Oily side chains gain from being hidden from water, while charged and polar groups pay a price for burial unless they find a partner. How does a binder cover a surface that has both? That is the problem at this largely helical site on a plant O-methyltransferase dimerisation domain-containing protein from Rubus argutus, where methionines, leucines and a tryptophan lie among serines, lysine and glutamate. All structures and binding effects described here come from computation, not from experiment.

Target sequence: MEHTQRELTLEEKEEEEHAKVEGWKYVLGFSKIAVVKCAIELGIADAIENHGSPMTLLELSSTLKCDLSSLYRIMRFLVHHQIFNEIQPKIQLGSKSYAQTALSRLLLKSGKTSMAALILMESSPVMLASWHGLSSLVQGNGTSTPPV

Starting minibinder: MKRRFGGDGDDPELERELEYYSQQLHQKAAKFMAKVRKNPDKAAELFKSEEFRDVAELSIKVLRLFIKYYPDHPLVEDAYLRILVLENFIRQM

In silico complex, binder last:
């Protein structure tokens, strides 16, 4: 008799809907590292640095020899996460351009402050897979458990 | 302006140590990853090498220094977990 099903309140329904939306955070949780890895591999920060001023999507696509529409998707993501800055055109039909930030300069492939190599290492298949055994480790099923 | 997550900001020896080992880590990671990029078919083998063990041990050291210097940083729990995972990786090499 204790299993009376009760109706959800409006507040509980709103919490449930918020939780469903938040759950997509885990479904898509690898996007940021994958896109940052892509940006380093394409050399986006290096292209802008060498150019010496903000670059349009067309200039980037031409310089990096990559597909314009795919690059657009990447740049939208990078701007959304504040890794690169988007500069609005001053004329009615001008093109948006993309600029370095303090964060995107860490993605330069060389230089004293570069984090590019460490990011590429941590985003490699082997290093990403190192998280795969986490549940076994927590259960104490690791192969390196010392004999007693 | 300098903002520090939970560090008191008054340990210049720890700050210098963290910066030194972070730079060593970045340099060693760059050298290691250059080998991996040249030989993608050997990546799994390279990640079992003594060179990679040195990189992983240095990563753990840098993460411990990071936690000590920035104990209230939002990434502290991520750093603890990464240390745990790296230590297990090294044991299984």
């Amino acid at each position: 008799m204790e299993h009376t099903q009760r109706e959800l309140t409006l507040e509980e329904k709103e919490e449930e809907e918020h939780a469903k939306v938040e759950g997509w955070k885990y479904v898509l949780g690898f996007s940021k590292i994958a896109v940052v890895k892509c940006a380093i591999e394409l050399g986006i920060a290096d292209a802008i640095e060498n150019h010496g001023s903000p670059m349009t999507l067309l200039e980037l696509s031409s310089t990096l020899k990559c597909d314009l529409s795919s690059l657009y998707r990447i740049m939208r993501f990078l701007v959304h996460h504040q890794i690169f800055n988007e500069i609005q055109p001053k004329i009615q039909l001008g093109s948006k351009s993309y600029a370095q930030t303090a964060l995107s300069r860490l993605l330069l492939k060389s230089g004293k402050t570069s984090m590019a190599a460490l990011i590429l290492m941590e985003s490699s298949p082997v290093m990403l897979a190192s998280w795969h055994g986490l549940s076994s480790l927590v259960q104490g099923n690791g192969t390196s458990t010392p004999p007693v | 302006m300098k903002r520090r997550f939970g560090g008191d900001g008054d340990d210049p020896e720890l700050e210098r140590e963290l910066e030194y080992y972070s730079q060593q880590l970045h340099q060693k990671a760059a050298k290691f990853m250059a080998k991996v990029r040249k030989n993608p078919d050997k990546a799994a083998e390279l990640f079992k090498s003594e060179e990679f063990r040195d990189v992983a041990e240095l990563s753990i050291k840098v993460l411990r220094l990071f936690i000590k210097y920035y104990p209230d940083h939002p990434l502290v729990e991520d750093a603890y977990l990464r240390i745990l995972v790296l230590e297990n990786f090294i044991r299984q090499m």

Each mutant is made from, and compared with, the best design so far, called the reference. Changes are always in the binder.

## Q92R

The binder's Q92, in helix 4, hydrogen-bonds to the target's T143. What happens with the longer, positive side chain of Q92R?

Predicted binding is unchanged, and the starting design remains the reference. Arginine gives up the hydrogen bond and only grazes the target's N141, so that bond probably contributes little.

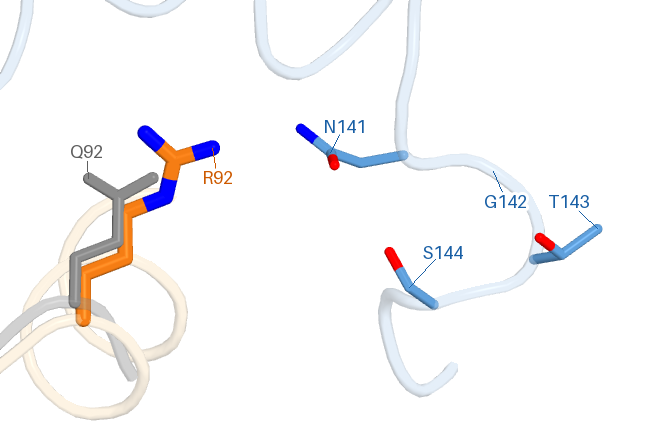
Q92R near the target's N141 and T143, with the old side chain in gray, the new one in orange and target residues in blue. Only one of the repeated predictions is pictured each time, with dashes for its possible hydrogen bonds; the discussion ignores those that don't recur across predictions.

## F47M

In helix 2, F47 rests against the target's M121, V126 and M127. Can the flexible methionine of F47M stand in for the ring?

This mutant has reduced predicted binding and is set aside. It cannot be placed confidently on the target, so its contacts are unknown. Oiliness alone may not replace a broad, rigid ring.

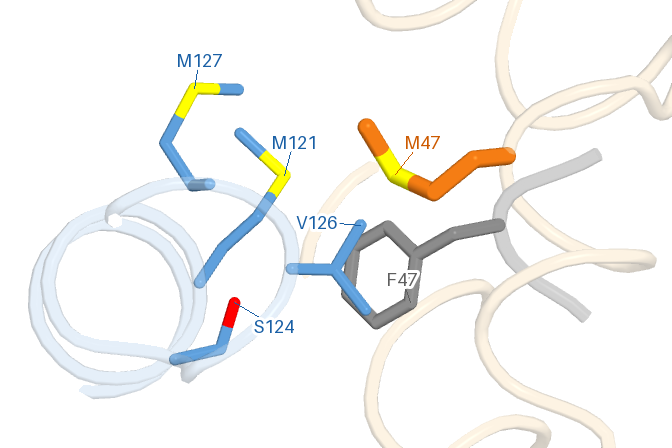
F47M beside the target's M121, V126 and M127.

## F47L

How does the branched leucine of F47L fare against the same three target residues?

Predicted binding is again reduced, and F47 stays. No reliable bound structure emerges here either, but two hydrophobic replacements now suggest that phenylalanine's size and shape matter.

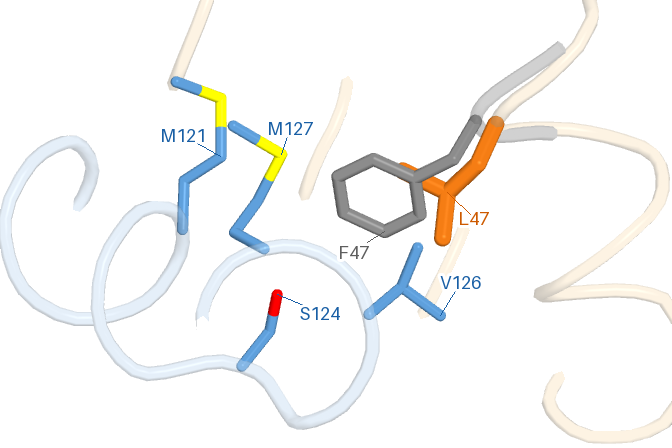
F47L with the target's M121, V126 and M127.

## S59L

S59, in helix 3, has no lasting contact with the target. What follows when S59L makes it larger and nonpolar?

Predicted binding improves, and this mutant becomes the reference. Leucine brushes the target's M121 and E122, while the binder's H26 and R91 gain packing on the target's M115 and T143, respectively. It may extend the oily cover over M121 or help the helices settle.

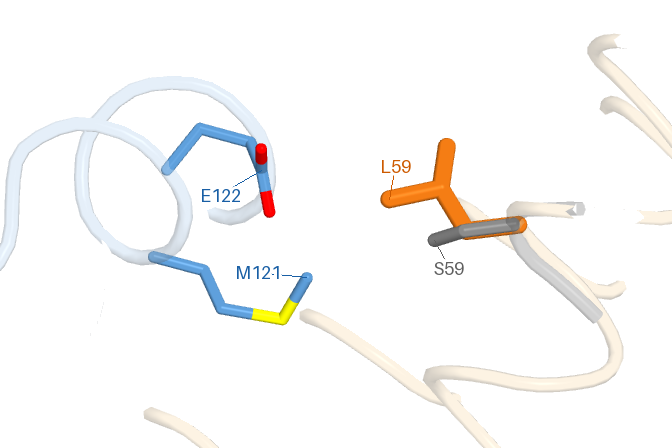
S59L near the target's M121 and E122.

## R82D

R82, in helix 4, forms a salt bridge with the target's E122, hydrogen-bonds to S130 and lies against W131. What does reversing its charge with R82D do?

Predicted binding is unchanged, so R82 is kept. Aspartate still packs on W131 but loses both polar links and sits near the like-charged E122. The recent H26 and R91 contacts also vanish. Perhaps water screens these charges, leaving the packing to matter more.

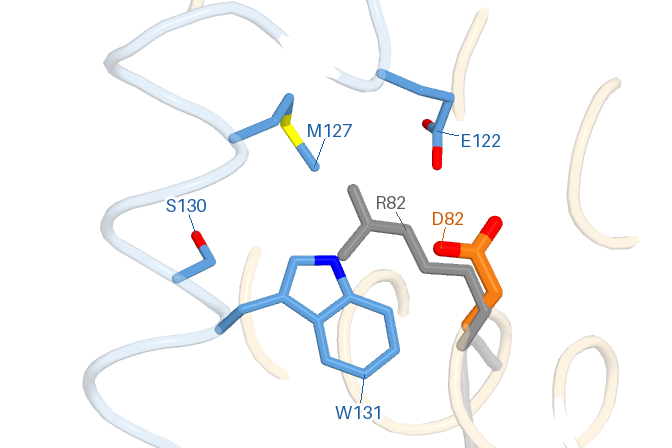
R82D among the target's E122, S130 and W131.

## A44M

A44, in helix 2, makes no steady target contact. Does the added reach of A44M make a difference?

The change leaves predicted binding where it was and is not kept. Methionine just reaches the target's V126, and the binder's R91 loses its packing on T143. So light a touch probably buries little surface.

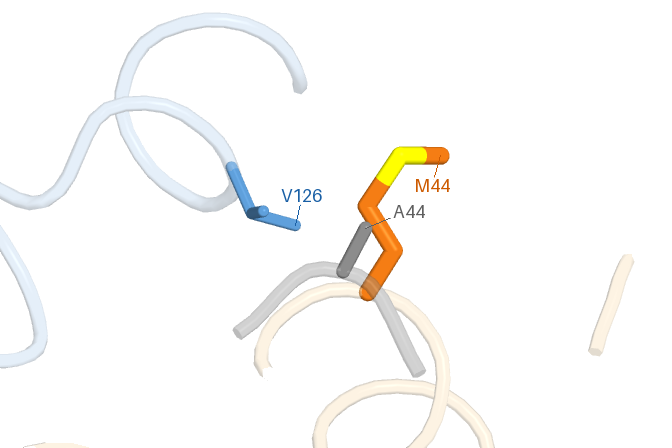
A44M near the target's V126.

## Q23L and R37K

In helix 1, Q23 grazes the target's K112, while R37 has no regular partner in the reference. How do Q23L and R37K fare together?

The double mutant has improved predicted binding and becomes the reference. L23 lightly meets the target's K112 and T113, and K37 remains without a steady contact. Leucine may suit the hydrocarbon stem of K112, but neither change is tested alone, so neither can take the credit.

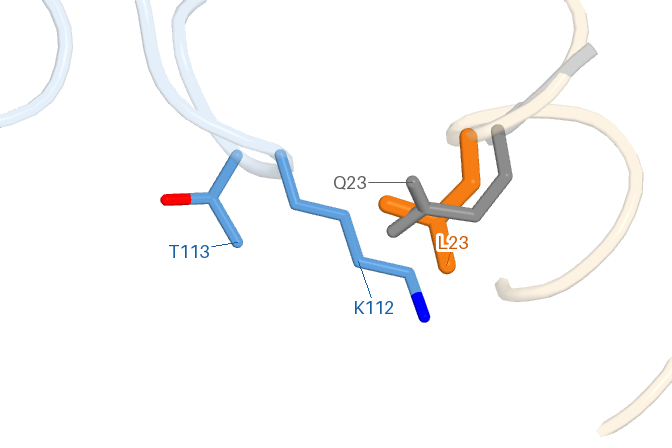
Q23L beside the target's K112 and T113.

## F89H

F89, in helix 4, covers the target's V126 and M127. Will the smaller, more polar ring of F89H serve?

Predicted binding is reduced, and F89 is retained. Histidine holds no steady contact with the target, probably because its nitrogen-bearing ring is a poor match for this greasy patch.

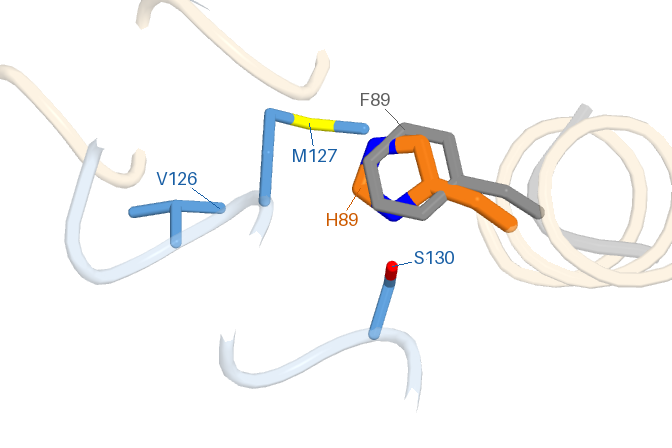
F89H near the target's V126, M127 and S130.

## N88H

Its neighbour N88 leans on the target's L137. What does histidine do here, in N88H?

Predicted binding holds level, and the reference stays. H88 keeps the L137 contact and adds the target's G142. This position seems to accept either polar side chain, and an extra contact need not bring a gain.

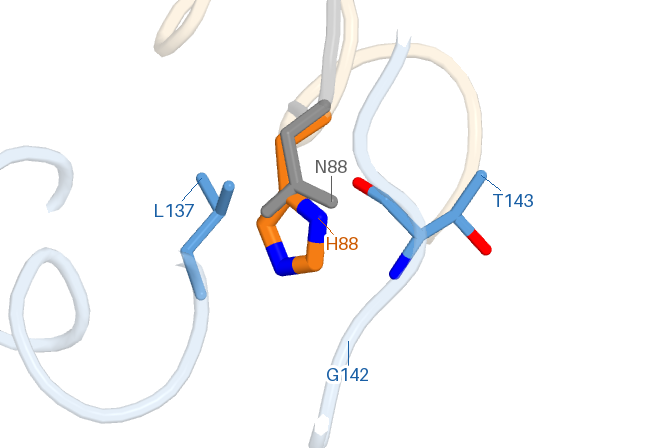
N88H with the target's L137, G142 and T143.

## D78P

D78, in helix 4, has no consistent target contact. What comes of D78P, which removes a charge and constrains the backbone?

Predicted binding is improved, making this the new reference. Proline only skims the target's W131, which hardly explains the result. It may steady this part of the binder, or losing a charge near the oily interface may help.

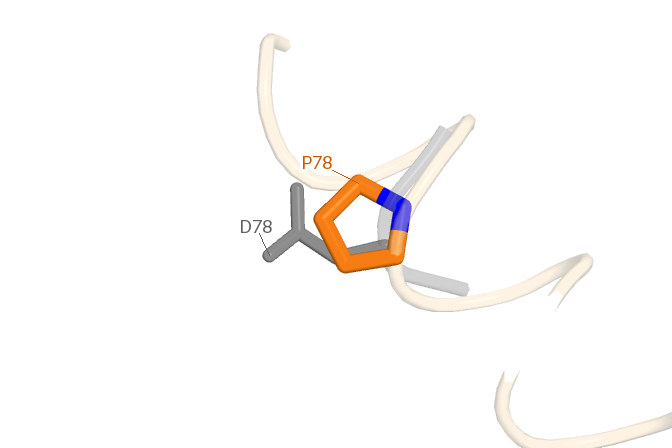
D78P, with no target residue close enough to be drawn.

## R82D with P78 present

In the new reference, R82 still engages the target's E122, S130 and W131. How does R82D fare in this setting?

Once more predicted binding is unchanged, and R82 stays. D82 packs on W131 close to E122. Elsewhere, the binder's L59 packs on E122, its Q92 hydrogen-bonds to the backbone of G142, and its K37 nears the target's like-charged K109. The repeat suggests that the salt bridge is dispensable.

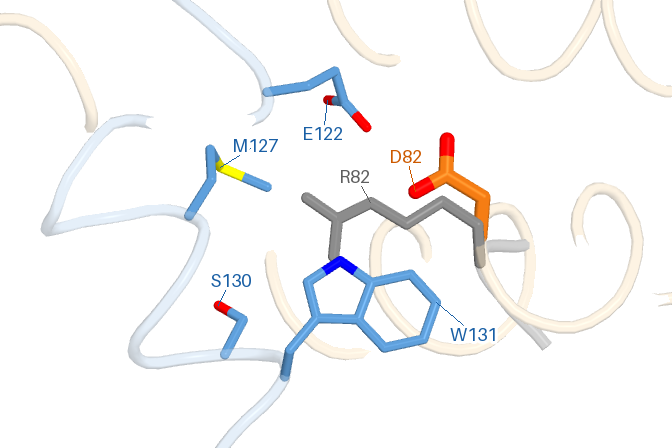
R82D in the binder carrying P78, with the target's E122, S130 and W131.

## M1S

M1 begins the binder's opening loop and has no steady hold on the target. Does the small, polar serine of M1S matter?

Predicted binding does not shift, and the change is dropped. Serine finds no partner either, as fits a position outside the interface.

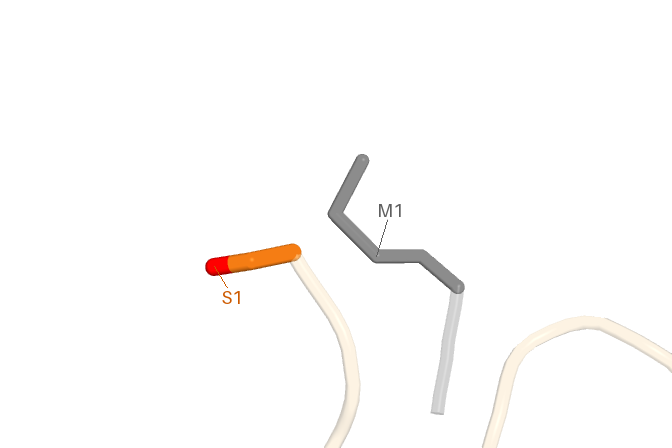
M1S, with the old binder laid onto the new pose and no target residue near enough to draw.

## G9D

G9, in the same loop, also lacks a regular target contact. What about adding a negative charge with G9D?

With predicted binding unchanged, the reference stands. Aspartate makes no lasting contact and probably just faces water.

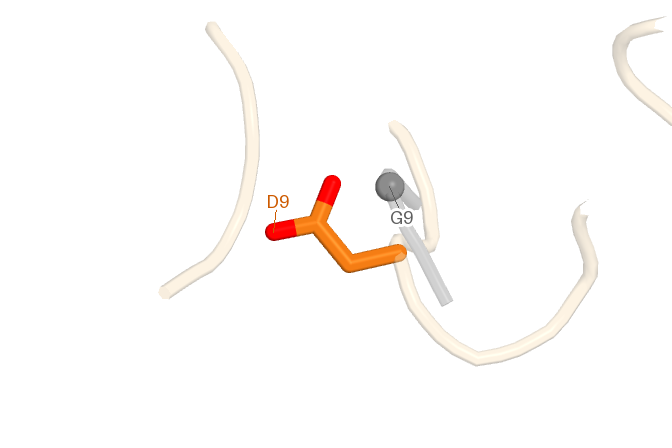
G9D, with no target residue within drawing range.

## A44P

A44 still has no steady partner on the target. How does helix 2 take the proline of A44P?

Predicted binding is about the same, so alanine remains. Proline gains no contact. Together with A44M, this points to a tolerant position at the edge of the site.

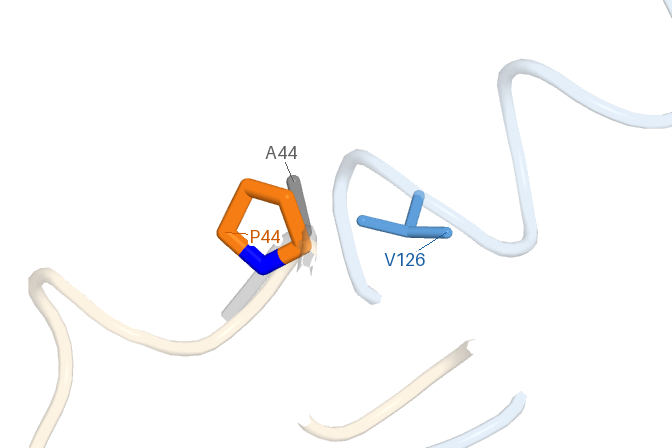
A44P near the target's V126.

## Q92I

Q92 now only brushes the target's P147. What does the nonpolar isoleucine of Q92I do there?

This mutant shows unchanged predicted binding and is not adopted. Isoleucine has no steady target contact. Since arginine was also neutral, this end of helix 4 probably carries little of the interface.

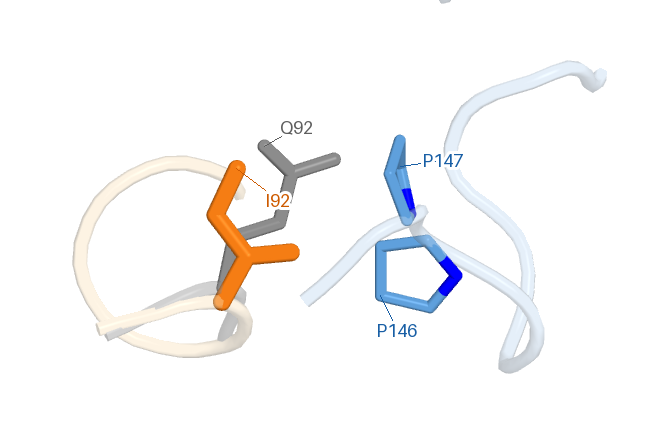
Q92I near the target's P146 and P147.

## L23D and A30Y

In helix 1, L23 now packs on the target's K112, and A30 grazes A117. What happens when L23D adds a charge and A30Y a large ring?

The pair reduces predicted binding and is discarded. D23 loses hold of K112 despite their opposite charges. Y30 packs on the target's S110 and A117, and the binder's H26 gains L118. Lost leucine packing or crowding by tyrosine could be responsible, and this mutant cannot separate them.

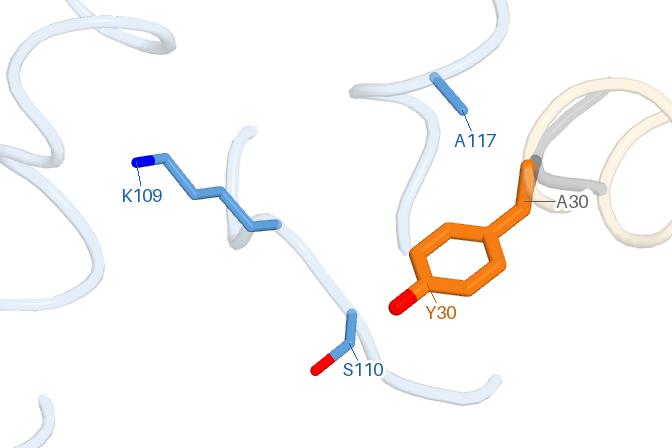
A30Y beside the target's K109, S110 and A117.

## F47E

F47 continues to lie against the target's M121, V126 and M127. How does the negative glutamate of F47E fare?

Predicted binding is greatly reduced, so F47 stays. Glutamate keeps only V126. The binder also shifts: its A29 moves from L118 to A117, its H26 meets L118, and its F52 reaches V126. Losing the ring, as with methionine and leucine, is probably compounded by putting a charge against an oily surface.

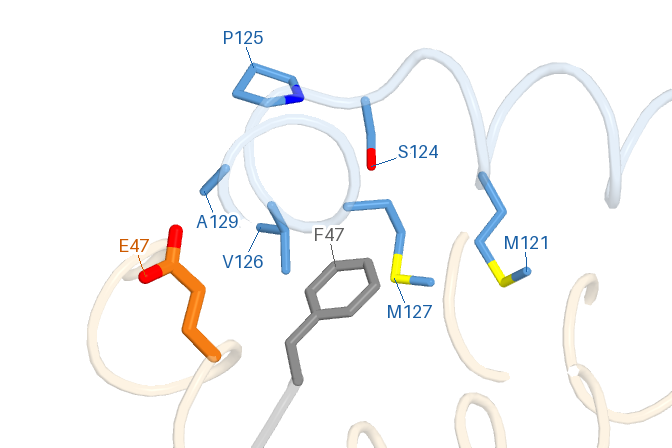
F47E with the target's M121, V126 and M127.

## What this target wants

The best design carries Q23L, R37K, S59L and D78P. Its predicted binding is greatly improved over the start, and its interface is modelled with confidence.

Final sequence: MKRRFGGDGDDPELERELEYYSLQLHQKAAKFMAKVKKNPDKAAELFKSEEFRDVAELLIKVLRLFIKYYPDHPLVEPAYLRILVLENFIRQM

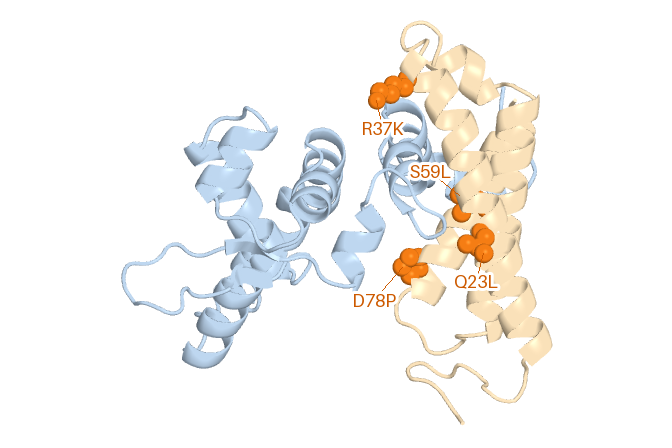
The final complex, with the target in pale blue, the binder in pale orange and the side chains that differ from the start as orange spheres.

The predictions favor a broad hydrophobic face, with the binder's F47 and F89 over the target's V126 and M127, and F47 also on M121. The rest of the nonpolar cover is modelled but untested by changes. The binder's M33, F52 and V55 surround the target's M121, its L25 and A29 meet L118, its L81 and V85 lie on W131, and its L84 covers L137.

Around this core, the predictions favor leucine at binder position 59, proline at 78, and L23 together with K37. Binder position 82 keeps its packing on W131 with either charge, and positions 1, 9, 44, 88 and 92 tolerate the changes tried. They weigh against pairing D23 with Y30, against histidine at 89, and against giving up the ring at 47, above all for a negative charge.